User: How does this starting minibinder sit on its target, an actinomycete protein of the polyketide cyclase / dehydrase and lipid transport family?

Target: MPRFALEPADEAFFGSAPHVFTYRKQFAAPPERVWESLTSDESLAAWGSTVKFVNWTSPRPFGVGTTREVALSPGIVRVDETFFRWEDGVRYSFYVDHASVPSLRRFAEDYLVEPLGEGRAQFTWIVAIEARPAFAVPFKAFAPVLKAAFGRLATDGEKYFRERA

Starting binder: GASLEEFFEKFQEAKKVLDDPDLDDDEFDELIRILIINFILYLNLLYSKLSGNDDRFKSAEEMLKAFEEAFERFLERRRRRR

In silico complex, binder last:
Amino acid sequence: MPRFALEPADEAFFGSAPHVFTYRKQFAAPPERVWESLTSDESLAAWGSTVKFVNWTSPRPFGVGTTREVALSPGIVRVDETFFRWEDGVRYSFYVDHASVPSLRRFAEDYLVEPLGEGRAQFTWIVAIEARPAFAVPFKAFAPVLKAAFGRLATDGEKYFRERA
Amino acid sequence: GASLEEFFEKFQEAKKVLDDPDLDDDEFDELIRILIINFILYLNLLYSKLSGNDDRFKSAEEMLKAFEEAFERFLERRRRRR
Repeated sequence: MPRFALEPADEAFFGSAPHVFTYRKQFAAPPERVWESLTSDESLAAWGSTVKFVNWTSPRPFGVGTTREVALSPGIVRVDETFFRWEDGVRYSFYVDHASVPSLRRFAEDYLVEPLGEGRAQFTWIVAIEARPAFAVPFKAFAPVLKAAFGRLATDGEKYFRERA
Repeated sequence: GASLEEFFEKFQEAKKVLDDPDLDDDEFDELIRILIINFILYLNLLYSKLSGNDDRFKSAEEMLKAFEEAFERFLERRRRRR
């Protein structure tokens, strides 16, 4: 399957991207357990069926410069991620450096875990996307579908921790 | 044959069903899968056209037909359950 290079992104991209999706969930788990899940071998794949697999392509310990491959179900969408921000136990951010689809210029995500007390955590997840110019019009039509699909992943995460509370 | 515009129109029709408040989790998952798979096919056809590699044009009609069949089957299953 061909792999298409994207441009790197940084924190400023979350303020400038044409498509930004923000998800906020209260997880029924302390922030340490949410972080452990996010940084586990399975990571997001454990939460439900939206993510088919996660493959960390850097050795532990993880940090800035860590790389990861993620495949969405059923496996034809794959992205290679490079972490550019890592605040252990609290936050990580990556940009996508390669994807299996030809349509993307820049793609970045930010994951934030904050304590809520009483064994709960506030999960805040931002997805920022820019399509390549030739794909911008059709991608604009697709964006609500992608927003809904990522929303399901966030809901799966909430359910995952609730069932294990 | 079938055009990218026709594909896009069918995509928009199917996308509107995501706004149905009565969509259950299994219906949502099936519809999302239909929409994502077929949009990826659309992206590949568009990419081939833009890069001057037209080998896929004769399959665009088959892909639209498959998309239409998948969506109509989804709608039929919903009607039978209602």

Reply: Two binder helices lie against a mostly hydrophobic surface. The first meets the target's helical stretch from Pro138 to Val145. The second runs from target Arg152, which forms salt bridges with binder Asp25 and Asp29, past Phe142 to loops bearing Ile76, Pro102 and Phe135. Every structure here, and every gain, loss or tie, is computed rather than measured.

User: The first trial changes the binder's second helix: Ile32 to Val and Tyr42 to Trp. What happens?

Reply: It ranks lower than its parent, the best design so far. Val32 still touches target Ala149, but Trp42 loses the tyrosine's contact with target Pro138. The larger ring may fit poorly there, though the two effects cannot be separated.

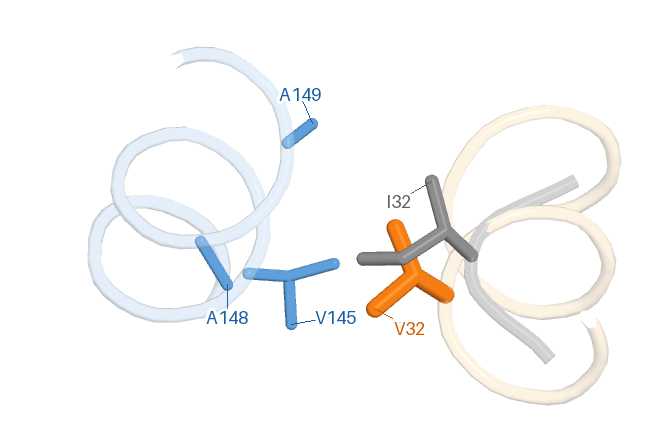
Ile32 to Val near target Val145, Ala148 and Ala149, with the old side chain gray, the new one orange and target residues blue. In every panel, a dashed line is a polar contact in that particular model; the text follows the consensus of the predictions, so the two can differ.

User: What about Lys15 to Leu in the first helix, with Leu50 to Phe in the second?

Reply: Predicted binding is much weaker. Leu15 stays against target Val145 but cannot make the lysine's hydrogen bond to the backbone of target Ala141. Phe50 loses the leucine's contact with target Phe135, and binder Leu18 slips off Val145. Both helices lose contacts, so either substitution could be responsible.

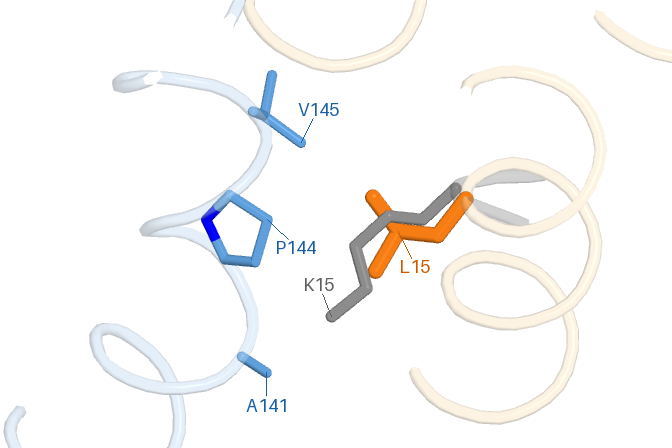
Lys15 to Leu, with target Ala141, Pro144 and Val145.

User: And Asp25 to Gln with Phe28 to Leu?

Reply: The rank is about the same, so the parent stays. Neutral Gln25 touches target Arg152 without a salt bridge, and the smaller Leu28 reaches neither Arg152 nor Ala148. Binder Ile32 picks up Ala148, which may compensate.

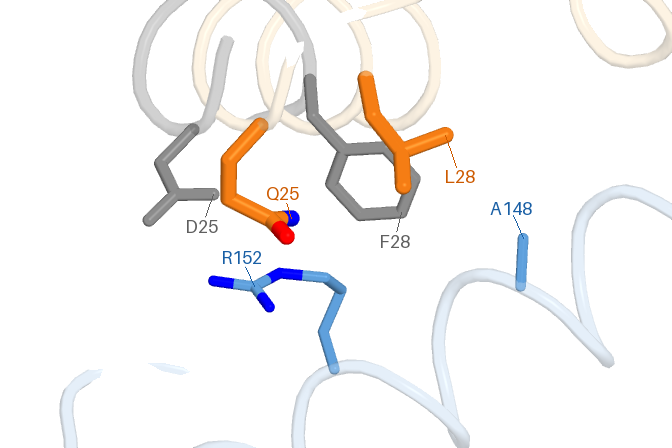
Asp25 to Gln and Phe28 to Leu, with target Ala148 and Arg152.

User: How do Phe8 to Glu and Phe39 to Val fare?

Reply: The modelled interaction gets weaker. Charged Glu8 leaves the nonpolar Pro138 and Ala141 of the target, while Val39 keeps Phe142 but loses Pro138. Other contacts rearrange, and binder Lys15 loses its hydrogen bond. Taking both rings off Pro138 plausibly costs more than the rearrangement recovers.

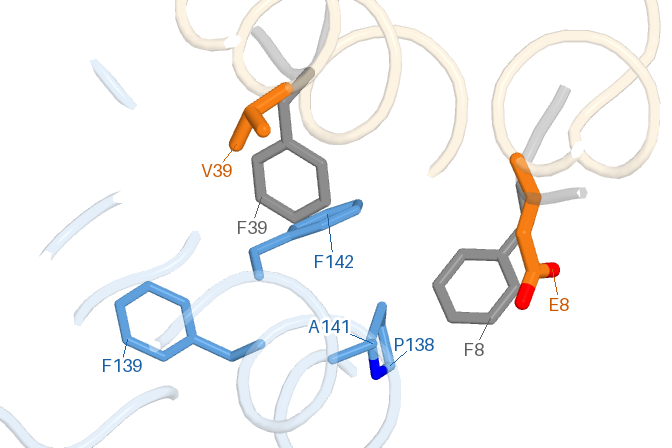
Phe8 to Glu and Phe39 to Val, with target Pro138, Phe139, Ala141 and Phe142.

User: What do Ile32 to Leu and Tyr47 to Phe do?

Reply: Predicted binding is essentially unchanged. Leu32 trades target Ala149 for Ala148. Phe47 keeps the tyrosine's contacts with target Phe4, Pro102 and Phe135, suggesting that the hydroxyl adds little in this nonpolar spot.

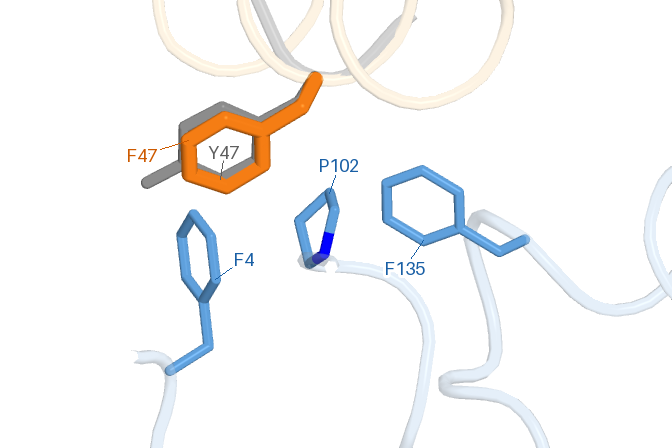
Tyr47 to Phe, with target Phe4, Pro102 and Phe135.

User: Next, Phe28 to Arg and Ile36 to Val?

Reply: This trial ranks level with the parent. Arg28 only grazes target Ala148 and leaves Arg152, perhaps through charge repulsion, and binder Asp25 loses its salt bridge. Val36 still meets target Phe142. Once again, the Asp25 salt bridge looks dispensable.

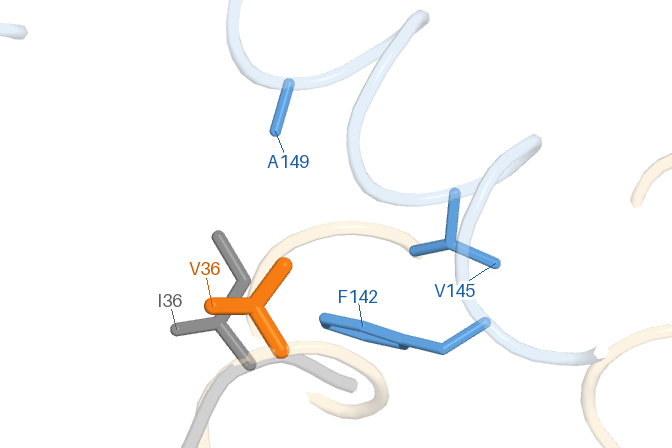
Ile36 to Val, with target Phe142, Val145 and Ala149.

User: What comes of Leu18 to Thr with Phe39 to Gln?

Reply: The design ranks lower. The shorter, more polar Thr18 no longer reaches target Val145. Gln39 gives up Pro138 and sits against Phe142 and Val145, while neighbouring binder residues shift. An amide probably suits this greasy patch poorly, but the loss at position 18 could matter as much.

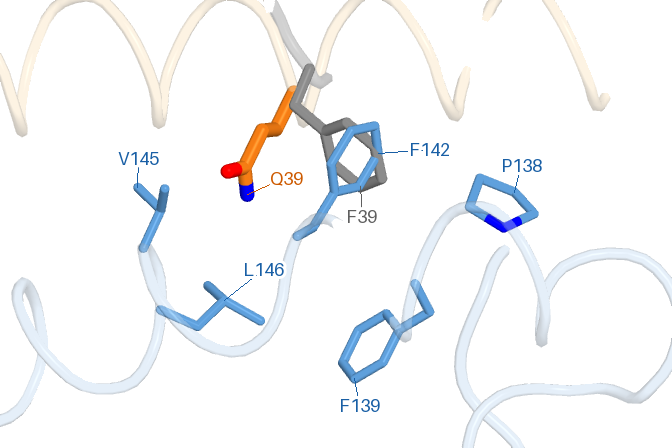
Phe39 to Gln, with target Pro138, Phe139, Phe142, Val145 and Leu146.

User: And Leu43 to Ile with Leu46 to Ala, further along the second helix?

Reply: The modelled interaction holds steady. Ile43 preserves the contacts with target Pro102, Ser103 and Phe135, as a similar hydrophobe might. Ala46 merely brushes Phe135, and binder Phe39 gains target Phe139. Bulk at position 46 seems optional.

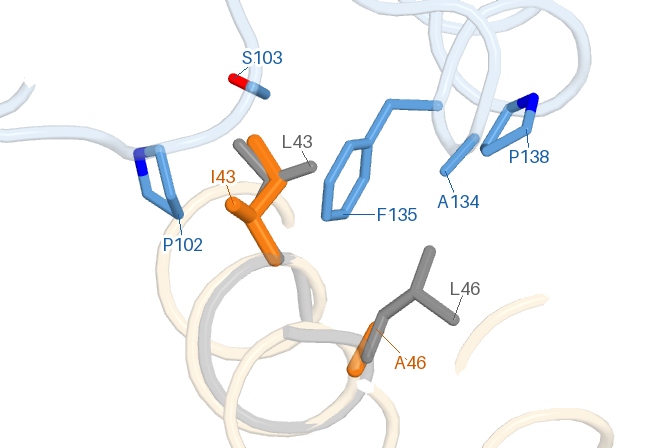
Leu43 to Ile and Leu46 to Ala, with target Pro102, Ser103, Ala134, Phe135 and Pro138.

User: How about Phe8 to Leu and Asp29 to Ser?

Reply: Predicted binding is stronger, and this design becomes the parent. Leu8 releases target Ala141 but, unlike the earlier glutamate, keeps a nonpolar contact with Pro138. Ser29 replaces the salt bridge to target Arg152 with a hydrogen bond. The contacts do not make the gain obvious, and neither substitution can be credited alone.

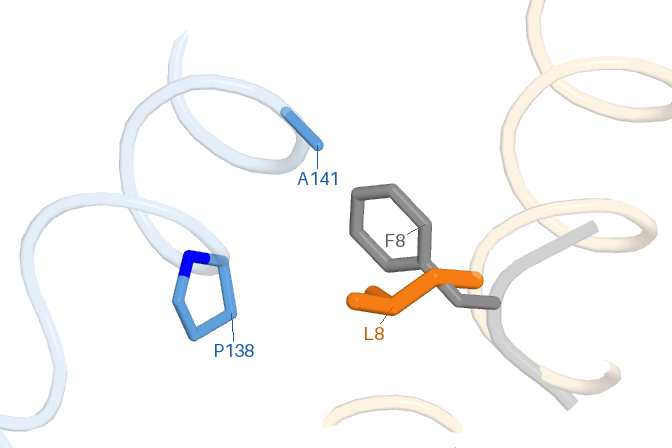
Phe8 to Leu, with target Pro138 and Ala141.

User: On that parent, what about Phe28 to Arg with Leu46 to His?

Reply: It ranks lower. Arg28 loses target Ala148 and Arg152. His46 stays against target Phe135 and even adds a hydrogen bond to the backbone of Ala134. Since Arg28 was tolerated earlier, suspicion falls on the polar histidine, although the parent and the accompanying substitution both differ.

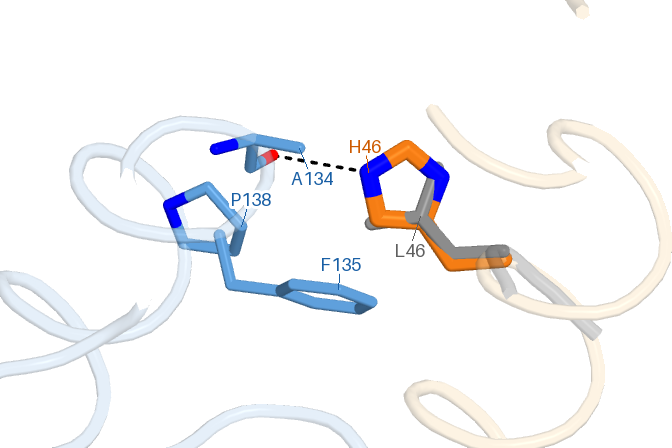
Leu46 to His, with target Ala134, Phe135 and Pro138.

User: What follows from Lys15 to Ala and Ile40 to Val?

Reply: The modelled interaction gets stronger, and both substitutions carry forward. Ala15 gives up the hydrogen bond to target Ala141 and the contact with Pro144, and hardly reaches Val145. Val40 keeps target Ile76 and Val101 but drops Val77, while binder Ile37 gains Ile76 and Leu43 gains Val101. The smaller side chains may let the binder settle against these loops. Losing the lysine's hydrogen bond thus seems insufficient to explain the large drop in the Leu15 trial.

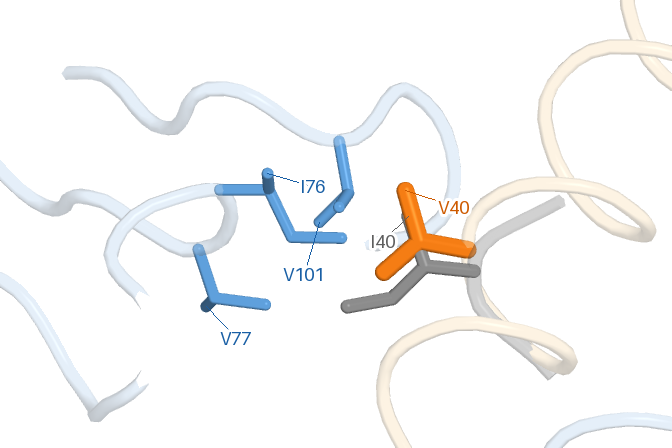
Ile40 to Val, with target Ile76, Val77 and Val101.

User: And Phe28 to Leu with Phe39 to Glu?

Reply: Predicted binding is weaker. Leu28 keeps target Arg152 but loses Ala148, which binder Leu18 and Ile32 take up, and Asp25 regains its salt bridge. Glu39 loses target Pro138 and places a charge beside Phe142. That is the likelier cost, given that Leu28 was tolerated before.

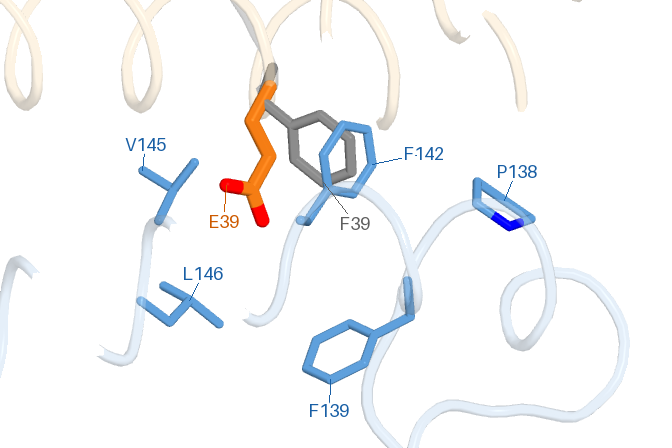
Phe39 to Glu, with target Pro138, Phe139, Phe142, Val145 and Leu146.

User: What about Ile37 to Glu with Phe39 to Ala?

Reply: The rank barely moves, and the parent stays. Glu37 keeps the contacts with target Pro74 and Ile76, perhaps through its nonpolar stem. Ala39 retains Phe142 and loses Pro138, just as valine, glutamine and glutamate did. So losing the ring need not be costly in itself. Those earlier drops may reflect the particular replacement or the accompanying substitution.

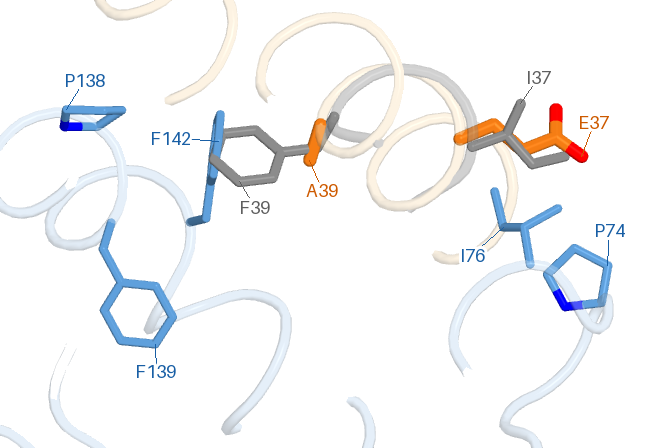
Ile37 to Glu and Phe39 to Ala, with target Pro74, Ile76, Pro138, Phe139 and Phe142.

User: How do Asn44 to Phe and Tyr47 to Glu turn out?

Reply: There is no clear change in predicted binding. Asn44 only skims target Pro102, whereas Phe44 rests against Pro2, Phe4 and Pro102. Glu47 keeps Pro102, loses Phe4 and Phe135, and forms a salt bridge with target Arg132. The new ring may make up for the one removed.

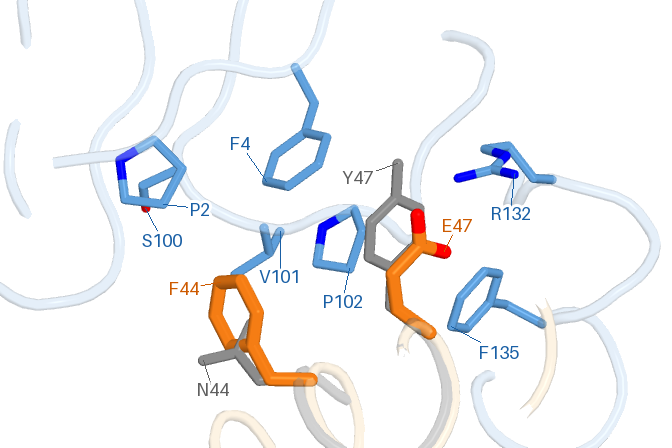
Asn44 to Phe and Tyr47 to Glu, with target Pro2, Phe4, Ser100, Val101, Pro102, Arg132 and Phe135.

User: And Leu46 to His with Tyr47 to Glu?

Reply: This design ranks lower. Glu47 makes the same trade of aromatic contacts for the Arg132 salt bridge, now without Phe44 to cover target Phe4. His46 touches Phe135 but makes no hydrogen bond. Both trials containing His46 rank lower, though neither isolates it.

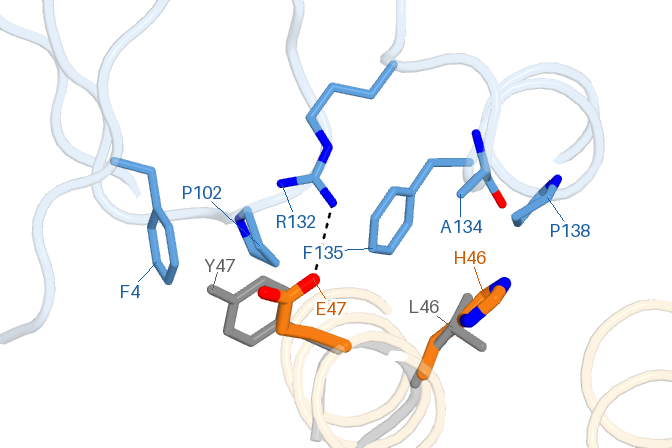
Leu46 to His and Tyr47 to Glu, with target Phe4, Pro102, Arg132, Ala134, Phe135 and Pro138.

User: Which design is best overall?

Reply: The one carrying Phe8 to Leu, Lys15 to Ala, Asp29 to Ser and Ile40 to Val. It ranks far higher than the start, and its interface is predicted with confidence.

Final binder: GASLEEFLEKFQEAAKVLDDPDLDDDEFSELIRILIINFVLYLNLLYSKLSGNDDRFKSAEEMLKAFEEAFERFLERRRRRR

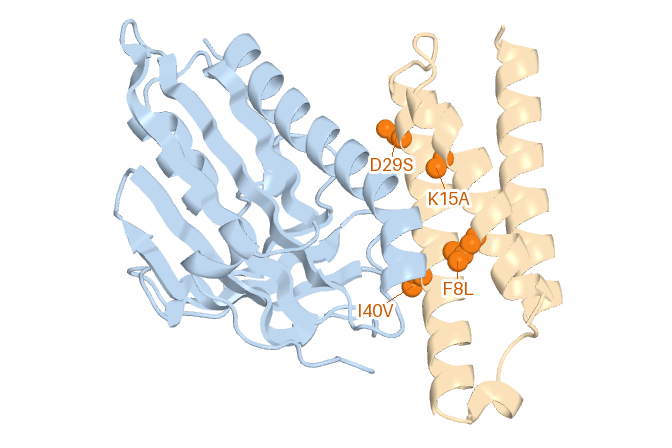
The final complex, with the target pale blue, the binder pale orange and side chains that differ from the start as orange spheres.

User: So what does this target want from a binder?

Reply: The predictions favor a long nonpolar face. Binder Leu8, Phe39 and Tyr42 cover target Pro138, while Phe11, Leu18, Leu35, Ile36 and Phe39 cover Phe142 and Val145. Phe28 and Ile32 meet target Ala148 and Ala149. Val40 and Leu43 fit against the loops around target Ile76 and Val101, and Leu46, Tyr47 and Leu50 surround Phe135. Several of these contacts are never varied, so their importance is inferred from the structure.

The favored side chains are often modest in size: leucine at 8 paired with serine at 29, and alanine at 15 paired with valine at 40. Branched hydrophobes suit 36 and 43, and an aromatic ring at 47 or 44 can cover target Phe4. Target Arg152 appears content with hydrogen bonds in place of salt bridges.

The predictions argue against pairs that bring in a polar or charged residue at 8, 18, 39 or 46, or a larger ring at 42, and most strongly against Leu15 with Phe50. Because all substitutions come in pairs, these cautions are firmer for the combinations than for any single residue.